# Fitting a nanobody to a CATRA system-associated protein

A tryptophan sits on a helix of our target, a CATRA system-associated protein from Streptomycetaceae, on a surface it shares with charged side chains and a proline-rich stretch. The binder is a nanobody of 116 residues. All structures and effects here come from computer prediction of the interface, and none has been checked by experiment.

The target sequence: MAGVDVHVVLTTLENLGGWRMRDDRAWWEVGTALDELRVAVDRDDRDALRAAHRALAFLTPGGARAEPGPAGIPPHLRAQRDLLLNDLAALAAEEAAGDVRHGDSGR

The starting nanobody: QVQLQESGGGLVQPGGSLRLSCAASGDTVSRYDLGWYRQSPGKQRELVATISHGGVASHVYSVKGRFTISRENAKNAWYLQMNSLKPEDTGVYYCHAYDTRDNNSWGQGTQVTVSS

The predicted pose of the binder on its target:
């Protein structure tokens, strides 16, 4: 398994596509968390990845912090989510294939 | 409404470099998420790179390490630096801008041709 954080992050990102948020301001906060995930992935920083994922997970609609609403994911955030999914899936596949010989040093 | 104009496309040999520019008018792009897309013959338009309003860049795997998106809010412009070009990078490149009020704004496209 490509670290416990990667699997959990992949699940959250997959679910994000179906989130419905109160308004654009709520999606702005999601955009900030996606930026933090992008930076963490680019730096190969697992502590930052856990922190960014926790920030994103707190925004889940229907939880204690956020009520669901009528606004679906804006297309530009869907694109950012898709790029993160691709990179994290590649990282997970590399770890399953025997780790660090591959792509972990990507910049 | 924001209007977008690409420049910098052309014909280049494999291994060469090009710099694409997108200039915006009619609105300031500092609050926009910006991007570059491309369309190769017989294929759908595909994402190449994005740069968020917070300045965070993302690139598709096929161009990572070779292409770099950047933005220059003071000039109301963003760029795609394209290094180590390959024949498969050939296509029409479109700049793209999005805010939550206006949906998508697209440029007219600029041709990039990498001849083998």
């Amino acid at each position: 398994m490509a670290g416990v954080d990667v699997h959990v992050v992949l699940t959250t990102l997959e679910n994000l596509g179906g989130w419905r948020m109160r308004d654009d301001r709520a999606w702005w906060e999601v955009g900030t968390a996606l930026d933090e995930l992008r930076v963490a992935v680019d730096r190969d920083d697992r502590d930052a990845l856990r922190a960014a994922h926790r920030a994103l997970a707190f925004l889940t609609p229907g939880g204690a912090r956020a009520e669901p609403g009528p606004a679906g994911i804006p297309p530009h955030l869907r694109a950012q989510r898709d790029l993160l999914l691709n990179d994290l899936a590649a990282l997970a596949a590399e770890e399953a294939a025997g780790d660090v010989r591959h792509g972990d040093s990507g910049r | 409404q924001v209007q977008l104009q690409e420049s910098g496309g052309g014909l280049v040999q494999p291994g060469g470099s090009l710099r694409l520019s997108c200039a915006a008018s009619g609105d300031t792009v500092s609050r926009y998420d910006l991007g570059w897309y491309r369309q190769s013959p017989g294929k759908q338009r595909e994402l190449v790179a994005t740069i968020s309003h917070g300045g965070v860049a993302s690139h598709v795997y096929s161009v990572k390490g070779r292409f770099t998106i950047s933005r220059e809010n003071a000039k109301n412009a963003w760029y795609l630096q394209m290094n180590s070009l390959k024949p498969e990078d050939t296509g029409v490149y479109y700049c793209h801008a999005y805010d939550t009020r206006d949906n998508n704004s697209w440029g007219q496209g600029t041709q990039v041709t990498v001849s083998s």

Numbering runs sequentially along each chain, without an antibody scheme. At the start, the binder's CDR2 loop meets the target's W28, D35, R38 and V39. In CDR1, D33 hydrogen-bonds to target H76, while Y98 in CDR3 rests against target P74 and H76. Each variant mutates the best design so far.

## CDR3 and its neighbours

What happens with H to M at position 53, V to Y at 56, S to W at 58 and Y to F at 98? The predicted effect is negative, and the binder can no longer be placed reliably. Large rings at 56 and 58 may crowd target R38, though no mutation is tested alone.

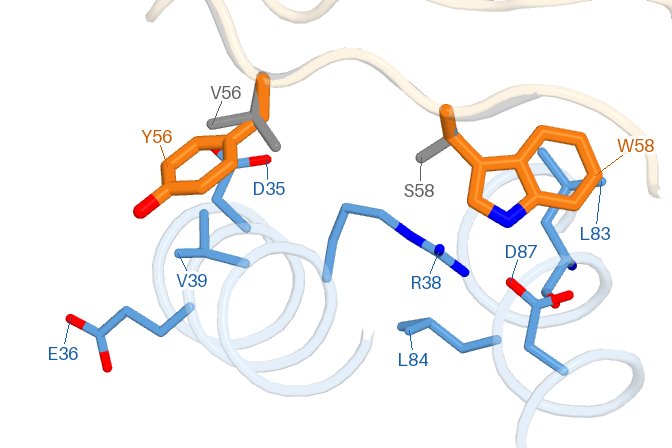
S to W at 58 and V to Y at 56, overlaid on the earlier pose, with old side chains gray, new ones orange and target residues, including D35, R38 and V39, blue. Only one of the repeated predictions is pictured each time, with dashes for its possible hydrogen bonds; the text follows the consensus of the predictions, so the two can differ.

How about R to W at position 101, in CDR3? Here the predicted effect is positive, and the mutation is kept. Arginine has no stable partner and tryptophan only grazes target R25, so the contacts leave the gain unexplained.

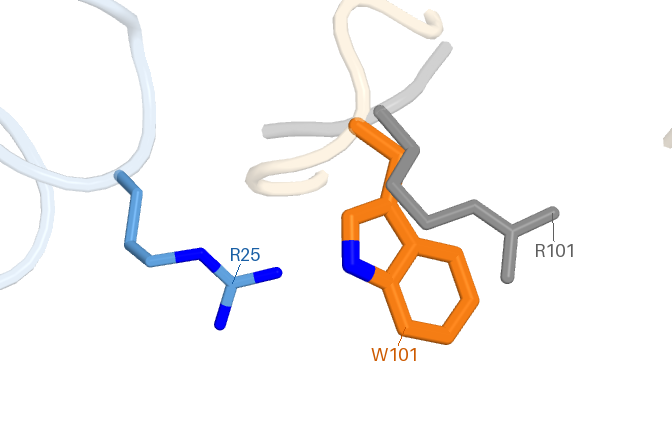
R to W at 101 near target R25, with the old binder overlaid on the new pose.

Does T to S at position 100 matter? It does: the predicted effect is positive, and serine stays. Threonine lies against target D24, R25 and W28, serine only against D24. The binder's Y98 loses a hydrogen bond to target D24, but its W101 now bonds to the target's G72 backbone and rests on P74 and P75. Removing a methyl group may let the loop settle differently.

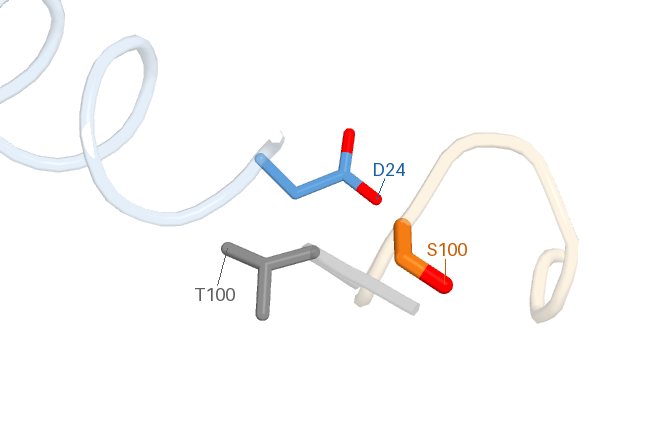
T to S at 100 beside target D24, with the old binder overlaid on the new pose.

What comes of H to W at position 53, G to Q at 54 and Y to F at 98? The predicted effect is strongly negative. Position 53 still meets target W28, and Q54 adds a hydrogen bond to target D35. However, CDR3 loses contacts with target D24, G72 and P74, which may outweigh that bond.

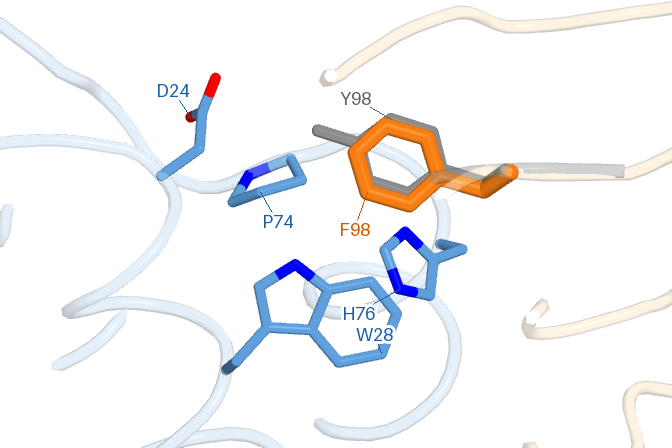
Y to F at 98 among target D24, W28, P74 and H76.

And R to I at position 31, G to R at 54 and W to R at 101? This variant has a large negative predicted effect. R54 forms a salt bridge with target D35, but R101 gives up tryptophan's hold on target G72, P74 and P75. An attractive new charge pair does not guarantee a better interface.

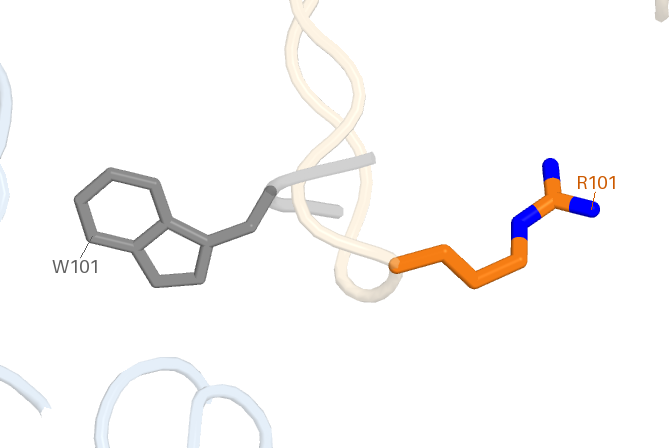
W to R at 101, with the old binder overlaid on the new pose.

What does S to E at position 100 do? Its predicted effect is negative. Glutamate leans on target W28 instead of D24, and the binder's W101 leaves the target's prolines. The binder's D102 also comes close to target D24, so both bulk and repulsion between acids may contribute.

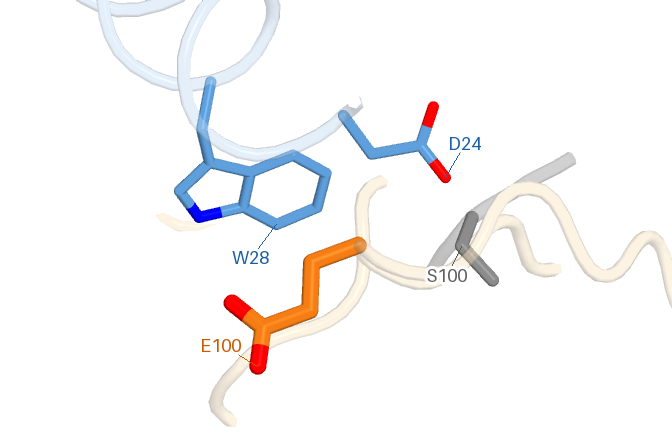
S to E at 100 with target D24 and W28.

How do R to L at position 31, S to L at 100 and W to R at 101 fare? Together they have a negative predicted effect. L31 brushes target W28 as arginine does, L100 trades target D24 for W28, and R101 loses the proline contacts. Leucine's resemblance to glutamate here suggests that size matters at 100, though the mutations are not separated.

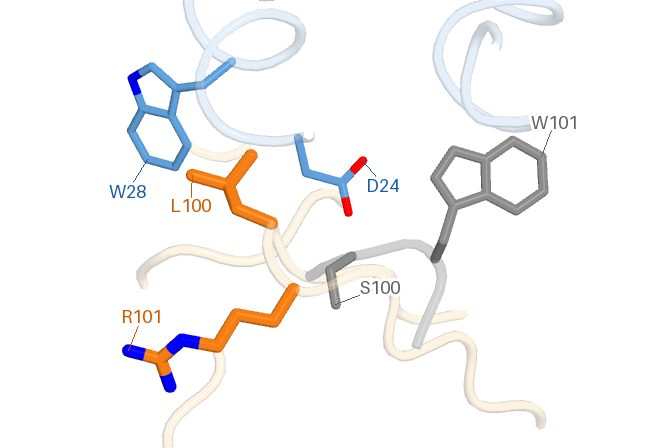
W to R at 101 and S to L at 100 near target D24 and W28, with the old binder overlaid on the new pose.

What follows from R to W at position 31, D to L at 33, H to F at 53 and W to L at 101? The predicted effect is sharply negative, with no dependable placement of the binder. One possible cause is that leucine cannot reproduce D33's hydrogen bond to target H76.

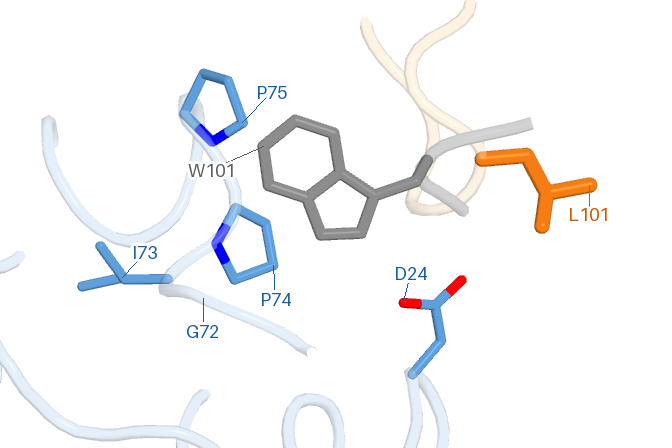
W to L at 101 with target D24 and G72 through P75.

## CDR2 and the helix bearing target D35 and R38

What about R to N at position 31, S to N at 52 and G to E at 54? A large negative effect is predicted, and the complex is too uncertain to read. The variant replaces the serine bonded to target D35 and puts an acid near that aspartate, either of which could hurt.

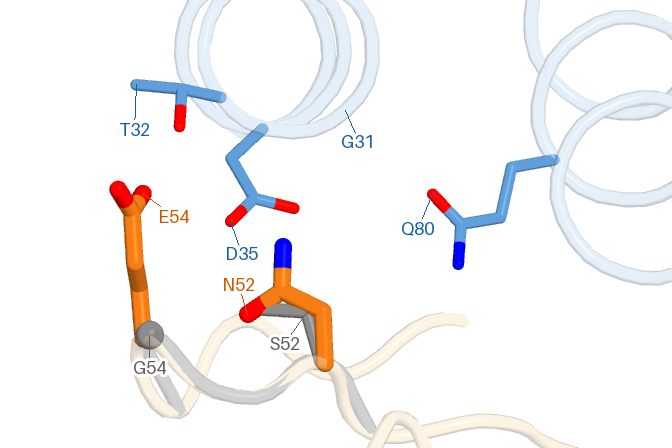
S to N at 52 and G to E at 54, overlaid on the earlier pose near target T32, D35 and Q80.

How does S to Y at position 58 fare alone? The predicted effect is strongly negative, leaving no trustworthy arrangement of the chains. Serine hydrogen-bonds to target R38. Tyrosine also has a hydroxyl, but carries it on a ring that is probably too large for this spot.

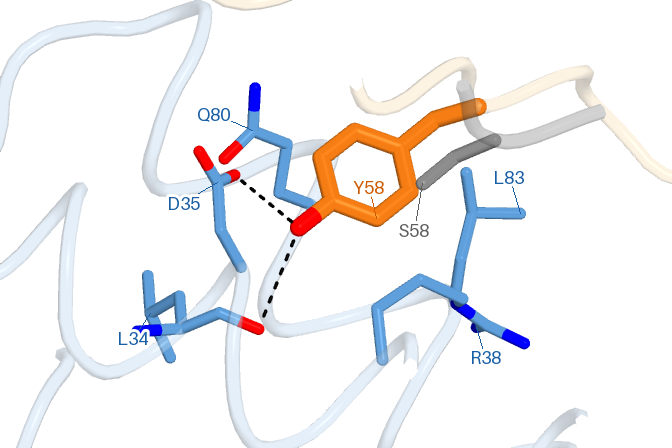
S to Y at 58 among target D35, R38, Q80 and L83.

What happens with T to L at position 50, H to W at 53, G to Q at 54 and S to N at 58? The predicted effect is strongly positive, and all four carry forward. Where threonine only skims target Q80, L50 sits against target H76. W53 stays on target W28, Q54 hydrogen-bonds to target D35, and N58 both bonds to and lies along target R38.

W53 and Q54 also appear in an earlier, much poorer variant. That hints at a role for L50 or N58, although the earlier variant changes position 98 too.

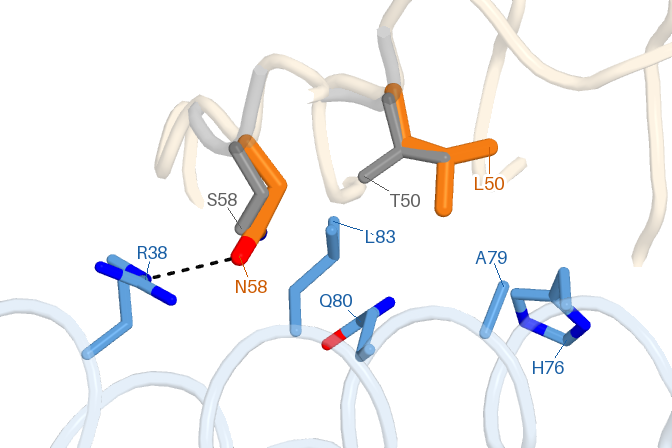
S to N at 58 and T to L at 50 with target R38, H76, Q80 and L83.

Where do Q to Y at position 54, V to A at 56, N to T at 58 and Y to Q at 98 lead? To a large negative predicted effect, with the binder's position unresolved. The new residues may fail to preserve the bonds to target D35 and R38, and alanine offers target V39 less surface than valine.

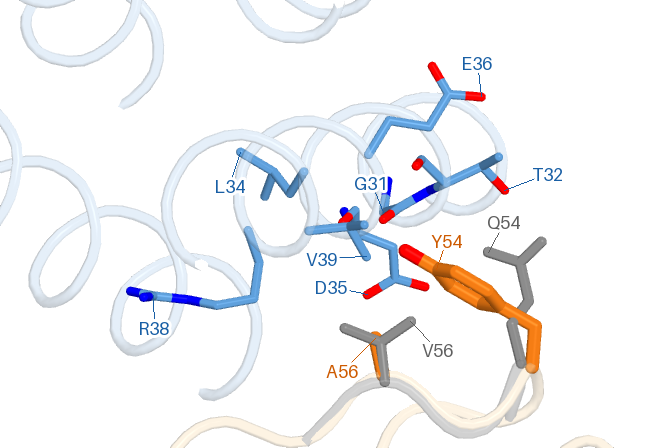
Q to Y at 54 and V to A at 56, overlaid on the earlier pose near target D35, R38 and V39.

What of R to L at position 31, A to R at 57 and N to D at 58? The predicted effect is heavily negative. L31 loses a faint contact with target W28, yet D58 gains a salt bridge to target R38 and a hydrogen bond to target Q80. The contacts do not explain the drop, though placing R57 near the target's arginine may carry a cost.

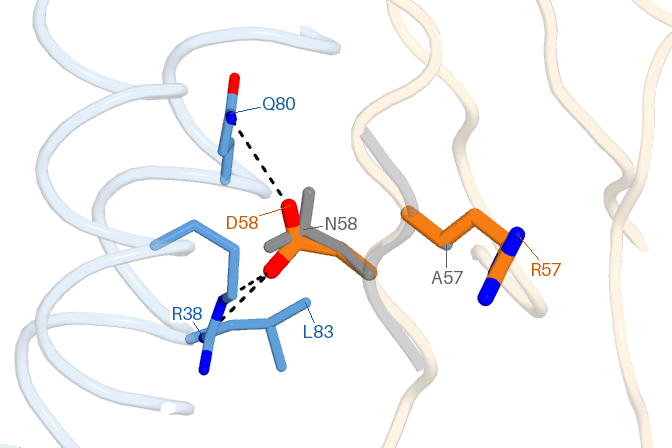
N to D at 58 and A to R at 57 with target R38, Q80 and L83.

And R to E at position 31, L to R at 50, S to Y at 52 and N to R at 58? Their predicted effect is strongly negative, and no reliable complex emerges. Tyrosine may crowd target D35, while arginine at 58 would face target R38 with a like charge.

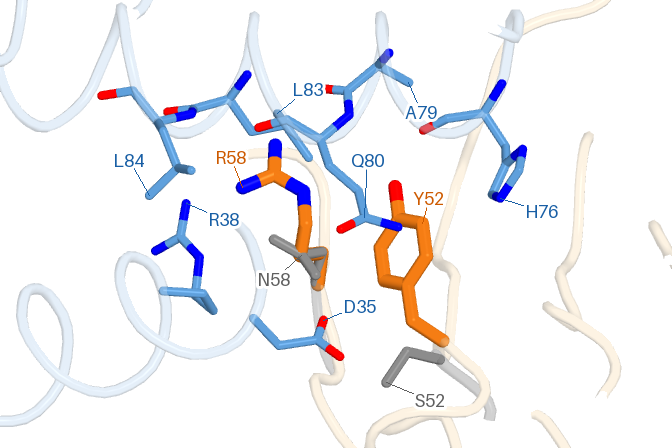
N to R at 58 and S to Y at 52, overlaid on the earlier pose near target D35, R38 and Q80.

## Between the target's prolines and D35

What do Y to F at position 98, D to R at 99 and N to Q at 104 bring? A positive predicted effect, making this the best design so far. F98 keeps tyrosine's contacts with target P74 and H76, position 99 still only grazes target W28, and 104 has no stable partner. Farther away, the binder's framework residue Y61 gains hydrogen bonds to the target backbone at L83 and D87. That may help, but no single mutation can be credited.

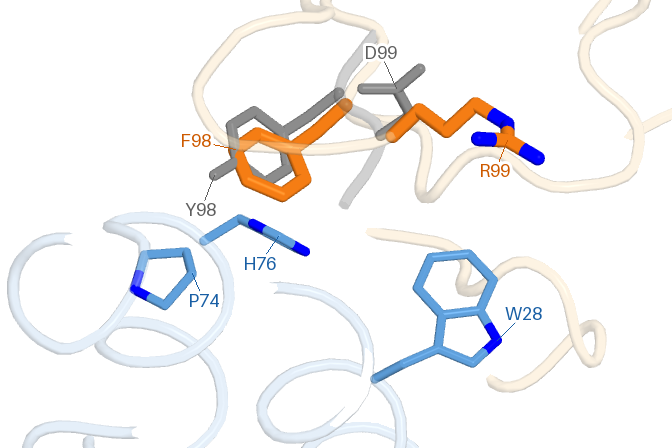
Y to F at 98 and D to R at 99 with target W28, P74 and H76.

Does F to M at position 98 change anything? Yes, the predicted effect is negative. Methionine touches the same target residues, P74 and H76, so the partners alone give no explanation. A flat, rigid ring may fit against proline and histidine better than a flexible chain.

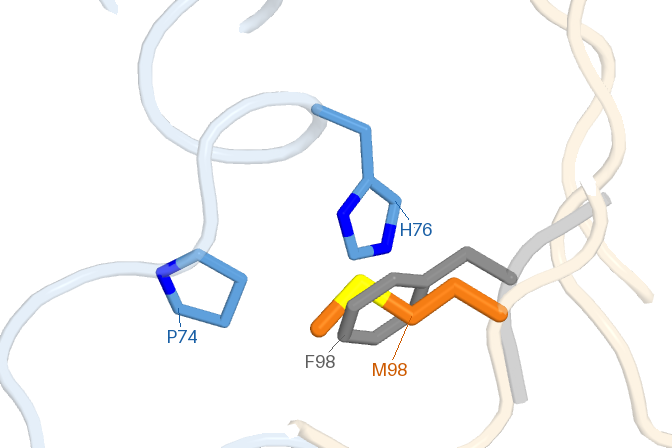
F to M at 98 beside target P74 and H76.

How about S to G at position 52, Q to L at 54, N to H at 58 and F to Y at 98? The predicted effect is large and negative, with no convincing placement. Neither glycine nor leucine can offer target D35 a side-chain hydrogen bond, a plausible part of the loss.

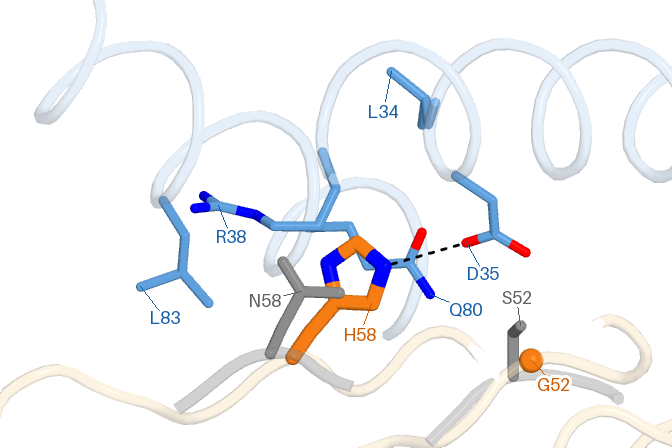
N to H at 58 and S to G at 52 among target D35, R38, Q80 and L83.

What does W to T at position 101 do? The predicted effect is roughly neutral, and tryptophan stays. Threonine exchanges contacts along target G72 to P75 for hydrogen bonds to target D24, while the binder's Y61 loses its recent contacts. The new bonds may compensate, suggesting that this position has more than one workable solution.

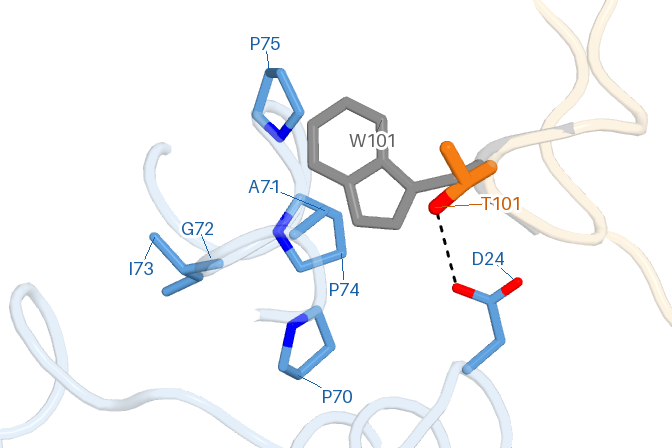
W to T at 101 with target D24 and P70 through P75.

And S to H at position 52? Its predicted effect is strongly negative, and the binder's placement becomes uncertain. Serine's small hydroxyl bonds to target D35, and a histidine ring probably cannot fit the same space.

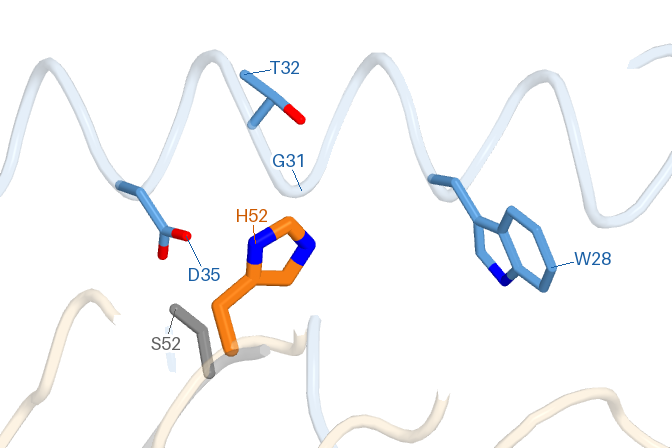
S to H at 52 with target W28, G31, T32 and D35.

## What this target wants

The best design overall carries L50, W53, Q54, N58, F98, R99, S100, W101 and Q104, with a strongly positive predicted effect relative to the start.

Its sequence: QVQLQESGGGLVQPGGSLRLSCAASGDTVSRYDLGWYRQSPGKQRELVALISWQGVANHVYSVKGRFTISRENAKNAWYLQMNSLKPEDTGVYYCHAFRSWDNQSWGQGTQVTVSS

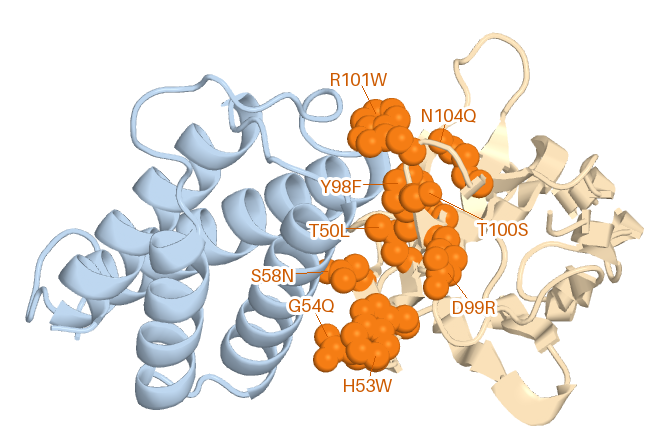
The whole final complex, with the target pale blue, the binder pale orange and side chains that differ from the start as orange spheres.

Along the target's D35 and R38, the predictions favor neutral hydrogen-bonding side chains: a small serine at binder position 52, glutamine at 54 and asparagine at 58, with V56 supplying nonpolar contact. Around target H76 and P74, they favor the binder's D33 as a polar partner, leucine at 50 and an aromatic ring at 98. Framework Y61 extends the interface to target D87. Several of these residues are tested only in groups, and Y61 is never varied.

In CDR3, the predictions prefer a small serine at 100. At 101, tryptophan against the target's prolines and threonine bonded to target D24 do about equally well. They disfavor bulky rings at 52 and 58, methionine at 98, larger residues at 100 and arginine at 101. Nor do they reward a salt bridge regardless of its surroundings: the variants that add one to target D35 or R38 both fare far worse.